Designing a helical minibinder against a Nitratiruptor beta-lactamase

This site on a beta-lactamase from an unclassified Nitratiruptor asks a binder to meet two kinds of chemistry at once. On one side, exposed tyrosines lie among acidic side chains, which are costly to take out of water without a partner. On the other, helices present a mixture of polar, aromatic and basic groups. The structures here were computed, and the effects on binding, however reasonable they sound, are only predictions.

Target sequence: MKRFVFCVIVALSFTWASSFSEGIQAFKQQNYKEALELLKEAYYDDDAINAGYFLGKIYLNGLGGIKPDINMAETFLKAAADSGNVRAQCLMAQVYAEKYHNLAKAEKIIKENSVPDCKEVAKKLQELKKNKNNK

Starting binder sequence: DDGLLPSFSRRQRRSLRRLRRRLRRLWRRLRRLRKSGDGDGREERRLRRAFDPLEARYVDQAARFYAYQQQQQDDDDDDDD

The binder, an 81-residue miniprotein, met the target with two helices. The first faced the target's E41, Y43, Y44, D45 and D47, largely with arginines. The second ran from the target's E37 and Y44 across M72 and T75 to Y100. Each variant was made from the best design so far, the working design, and compared with it. All swaps are in the binder, and target residues are identified as such.

L23I+Y66H+Q70R was predicted to be severely damaging. On the first helix, I23 still lay against target Y44. On the second, the smaller H66 kept target K78 but lost E74, while R70 stayed on target Y96 and Y100 without the glutamine's hydrogen bond to K105. An arginine near that lysine may have been unwelcome, though the swaps cannot be judged separately.

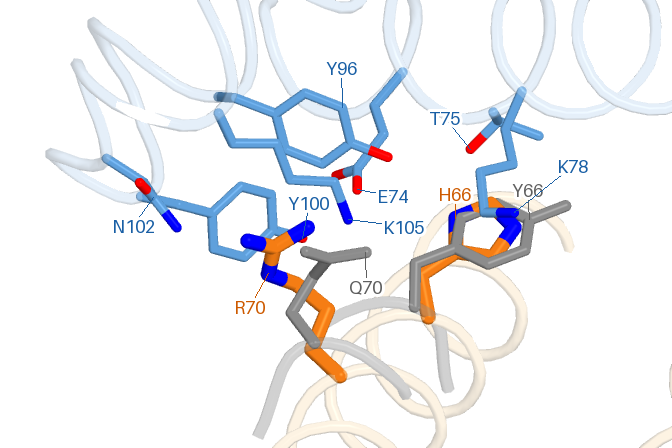
Q70R and Y66H near target E74, K78, Y96, Y100 and K105, with old side chains gray, new ones orange and target residues blue. The close-ups each come from a single predicted structure, whose polar contacts are dashed; the discussion ignores those that don't recur across predictions.

A63S+Q70H was predicted to be advantageous. Both swaps sit on the second helix. Where alanine had only touched target N71, the serine hydroxyl hydrogen-bonded to N71 and K99. H70 stayed against target Y96 and Y100 and traded the bond to K105 for one to N102, and binder A67 settled against target Y100. A small hydroxyl and a polar ring plausibly suit this mixed surface. The pair entered the working design together.

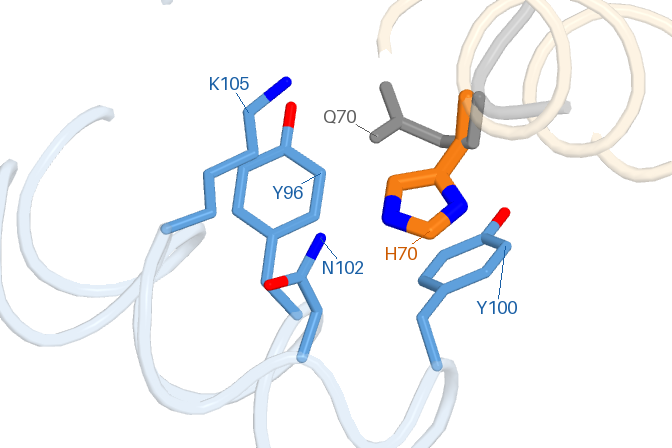
Q70H with target Y96, Y100, N102 and K105.

For R20L+Y58N+Y66S, the prediction was heavy damage, and the binder could no longer be placed reliably. R20 had paired with target D47 and bonded to the backbone of Y43, neither of which a leucine side chain can do. Y58 had engaged target Y43, Y44 and T75, and Y66 had covered target E74 and K78. Removing a charge and both rings probably weakened too much of the interface at once.

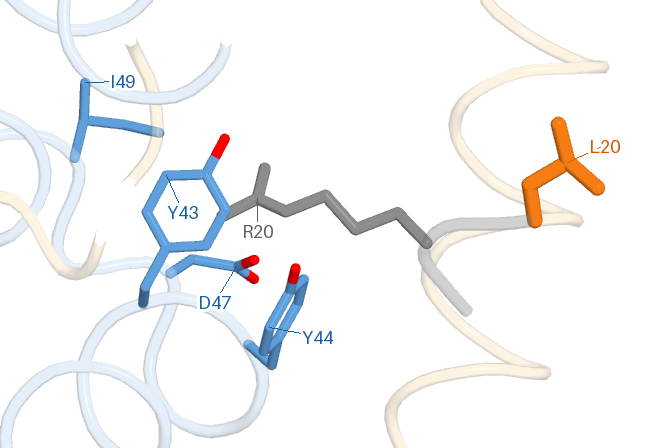
R20L, with the variant laid onto the earlier design's pose, near target Y43, Y44 and D47.

R20D+R28L was predicted to be damaging. D20 found no lasting partner, as one might expect of an acid placed near target D47, and L28 only grazed target D45, where arginine had formed a salt bridge. Binder Y58 also lost hold of target Y43 and Y44. The first helix had apparently given up too much of the positive charge that matched this patch.

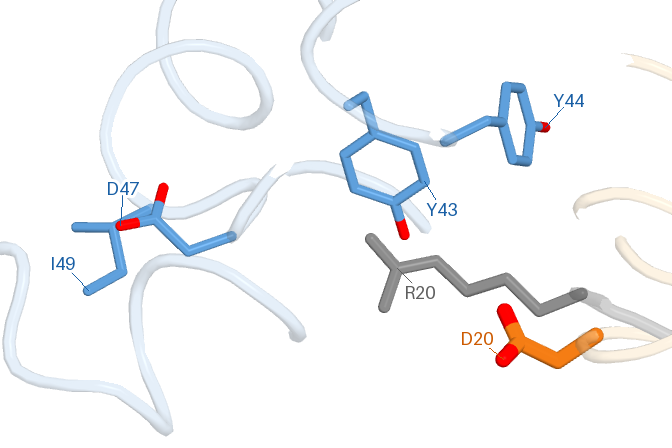
R20D near target Y43, Y44 and D47.

R31N+Y66K came out as severely damaging in the prediction, with no dependable binding geometry. R31 had bridged target E41 and D45, a job for which asparagine is short and uncharged. Lysine at 66 could in principle pair with target E74, but it lacks the flat ring and brings a positive charge near target K78. Either swap may have been responsible.

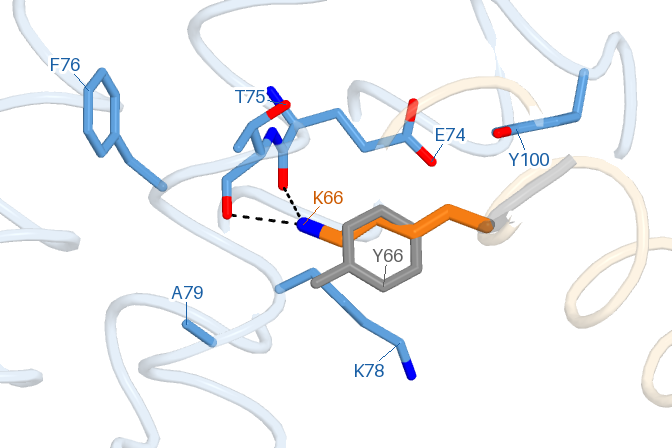
Y66K near target E74, T75 and K78.

L23Q+R31W was predicted to be tolerated, with essentially no change, and was not carried forward. Q23 stayed against target Y44 and added a hydrogen bond to it. W31 gave up the arginine's salt bridges but spread over target E37, L38 and E41. Nearby, binder W27 gained contacts with target E41 and Y44, while binder R20 and Y58 lost polar ones. The new packing and hydrogen bonds may have offset the losses.

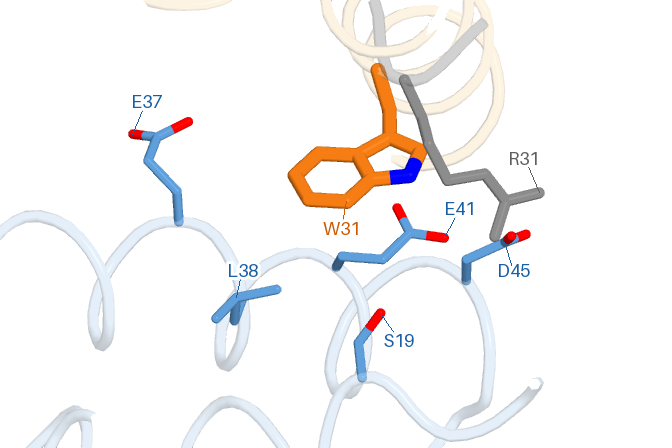
R31W with target E37, L38, E41 and D45.

With R20N+V59R+Y66L, the predicted damage was large. N20 made no stable contact, although L66 still reached target E74, T75 and K78. In the middle of the second helix, V59 had fitted against target N71, M72 and T75. The long arginine kept M72 and formed a salt bridge to target D69 but left the other two, and neighboring binder Y58 lost its contacts. The new ion pair may have come at the expense of a close fit.

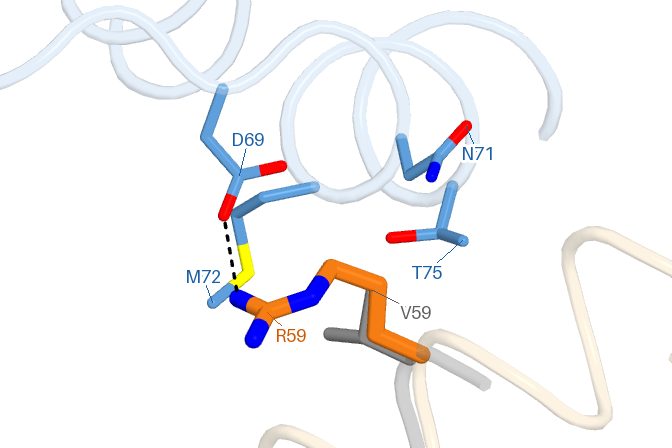
V59R with target D69, N71, M72 and T75.

V59A+Q73I was predicted to be damaging. Of the valine's partners, the shorter alanine reached only target M72. Farther along the helix, Q73 had hydrogen-bonded to target K105, which the nonpolar isoleucine merely brushed. Both swaps removed an interaction without supplying another, so both may have contributed.

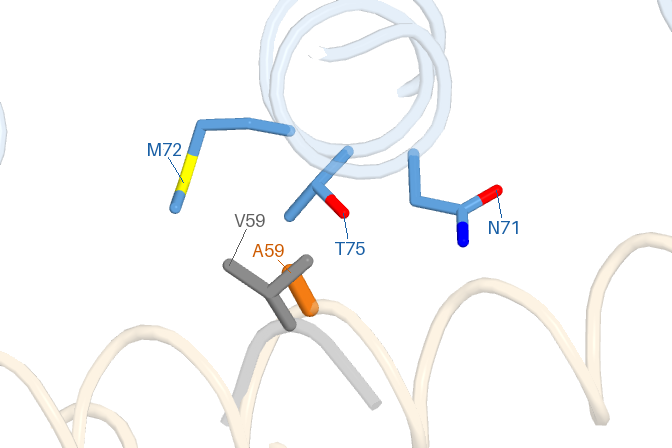
V59A with target N71, M72 and T75.

L23H+Q73I was predicted to do severe damage. The bond to target K105 was again missing. H23 touched target Y44 and hydrogen-bonded to it, yet binder R20 came away from target Y43 and binder R48 lost its salt bridge to target E37. Since Q23 had made a similar bond in a tolerated variant, that bond alone seems a poor guide to the outcome.

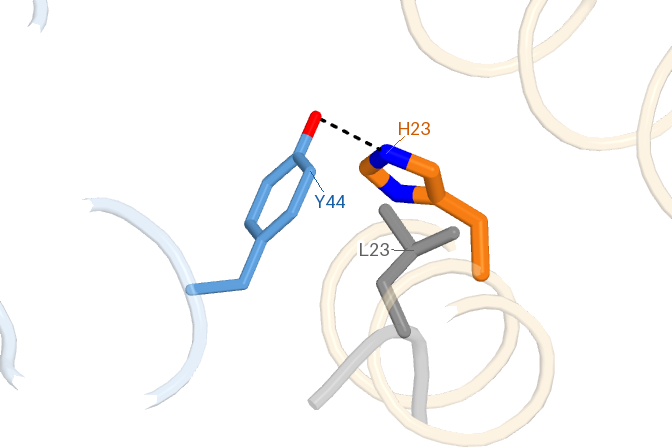
L23H beside target Y44.

L23M+R48Y also proved damaging in the prediction. Methionine lay against target Y44 as leucine had. On the second helix, Y48 replaced the salt bridge to target E37 with a neutral hydrogen bond. The lost charge pairing is the more visible explanation, although a cost from the more flexible methionine cannot be excluded.

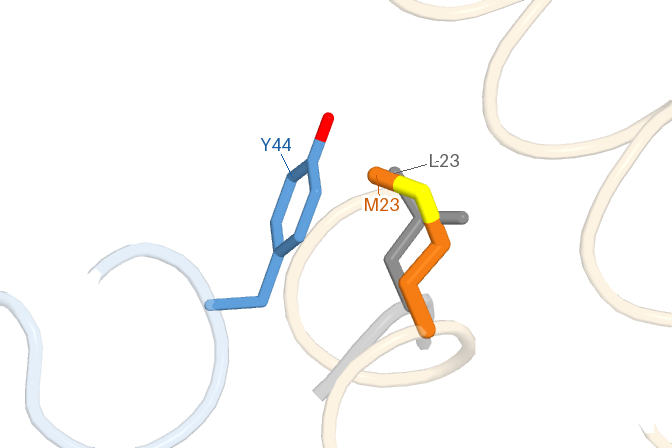
L23M beside target Y44.

R20K+R24K+D76A was predicted to be advantageous and became the working design. K20 rested on target Y43 and Y44, without the arginine's backbone hydrogen bond or salt bridge. K24 preserved the packing on target Y44 and D45 and the bridge to D47. Binder R31 gained a hydrogen bond to target S19 and a bridge to D46. Position 76 had no persistent contact before or after. The lysines may have let the first helix seat better while keeping its charge, and removing an aspartate may have helped near an acidic target.

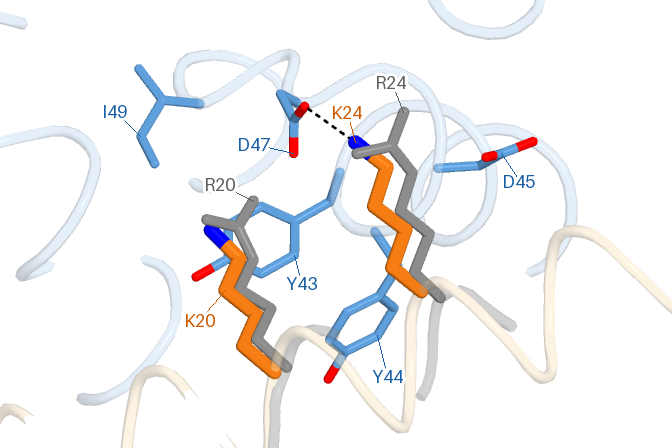
R24K and R20K with target Y43, Y44, D45 and D47.

The prediction for R31M+Y66N+D79A was a damaging one. M31 still touched target E41 but could not maintain the arginine's bonds to target S19, E41, D45 and D46. Binder R34 also lost its bridge to target E41, though binder K35 gained one. N66 kept target E74 and K78 but lost T75, which the tyrosine had by then reached. Position 79 made no lasting contact in either form, so the losses at 31 and 66 are the likelier causes.

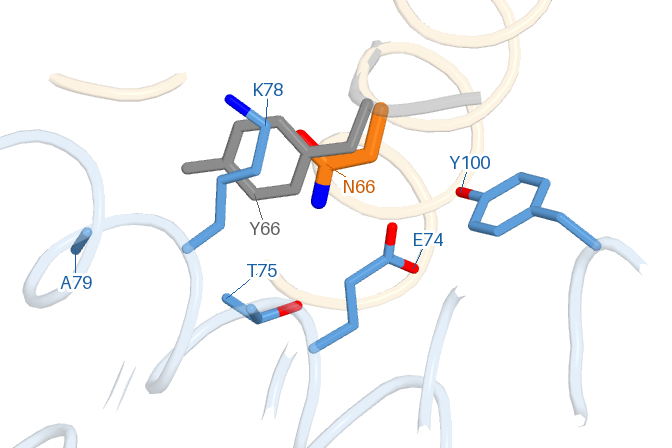
Y66N near target E74, T75 and K78.

R31N+V59Q+H70M was predicted to be severely damaging, and no trustworthy pose emerged. The swaps removed the charge facing target E41, D45 and D46, put a longer polar chain against target M72 and T75, and took away the ring that bonded to target N102. With such widely spaced sites altered, the loss cannot be assigned to one.

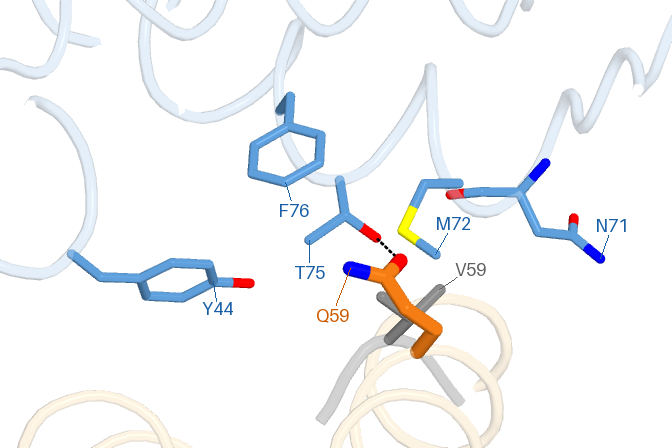
V59Q near target N71, M72 and T75.

L19M+R31M was predicted to be damaging. Neither residue at 19 engaged the target steadily. M31 lay against target E37, without the arginine's polar network, and the bridges from binder K24 to target D47 and binder R34 to target E41 disappeared too. This points toward R31M, although an indirect effect from position 19 remains possible.

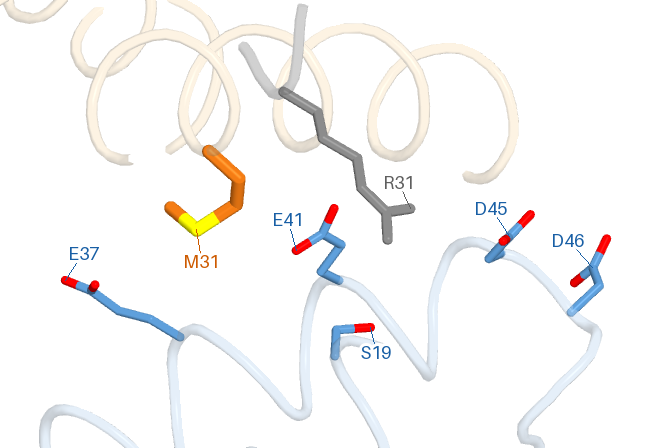
R31M near target S19, E37, E41, D45 and D46.

R31M+Y66N was likewise predicted to be damaging. M31 again kept only target E41, N66 lost target T75, and binder R34 lost its salt bridge. This resembled the earlier variant that also carried D79A, so that swap was not needed for the damage and had not rescued it.

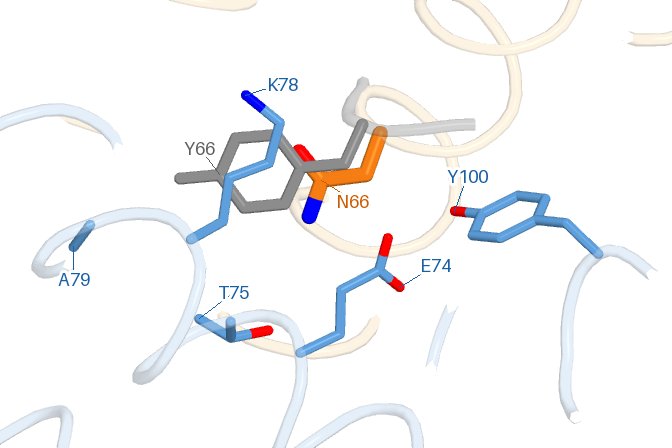
Y66N with target E74, T75 and K78.

For K24R+V59T, the predicted effect was damaging. The restored R24 kept the bridge to target D47 and bonded to the backbone of Y44 but left D45. Binder K20 gained a bridge to target D47, while binder R31 lost target S19 and D46 and binder R34 lost target E41. Threonine, although shaped like valine, kept target M72 and T75 but not N71. A shifted first helix or a poorer fit at 59 could account for the result.

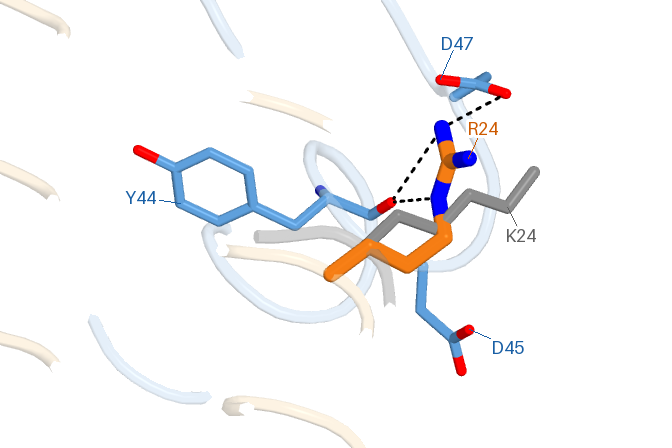
K24R with target Y44, D45 and D47.

K20G+R28K+A67G was predicted to be heavily damaging. G20 lost the packing on target Y43 and Y44, and K28 touched target D45 without forming the salt bridge. G67 kept its backbone hydrogen bond to target Y100 but had no methyl group to rest on it. Binder R31 again lost target S19 and D46. Glycine also tends to destabilize helices, which may have compounded these losses.

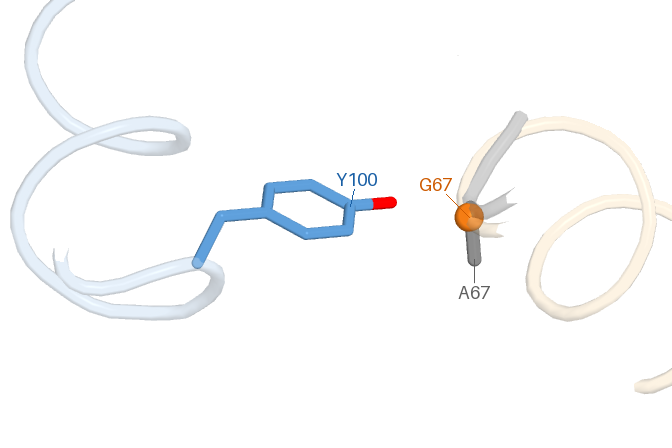
A67G beside target Y100.

The best design overall therefore carried R20K+R24K+A63S+Q70H+D76A. It was predicted to bind far better than the starting design, with a confidently modelled interface.

Final binder sequence: DDGLLPSFSRRQRRSLRRLKRRLKRLWRRLRRLRKSGDGDGREERRLRRAFDPLEARYVDQASRFYAYQHQQQDDADDDDD

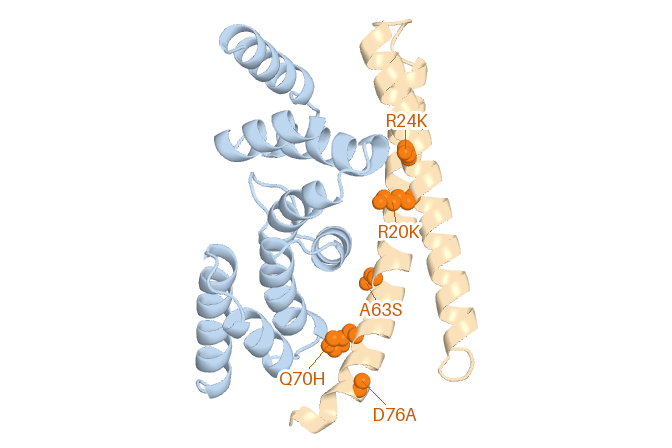
The whole final complex, with the target pale blue, the binder pale orange and side chains that differ from the start as orange spheres.

Against the target's acidic patch, the predictions favor long, positively charged side chains: lysine at binder positions 20 and 24, and arginine at 28, 31, 34 and 48. R31 spans target E41, D45 and D46, and only tryptophan, accompanied by L23Q, replaced it without a predicted cost. Around target Y44 they favor the packing of binder L23, F51 and Y58 and the hydrogen bond from binder E55, with binder W27 covering target E37, K40 and E41.

Along the rest of the second helix, they favor a compact valine at 59 against target M72 and T75, a small hydroxyl at 63, tyrosine at 66, and alanine at 67 against target Y100. A polar ring at 70 and a hydrogen-bonding glutamine at 73 match target N102 and K105. They disfavor neutral or acidic residues at 20, methionine or asparagine at 31, glycines in the contact helices, and the replacements tried at 59 and 66. Because every swap came with others, these preferences are firmer as a pattern than at any single position.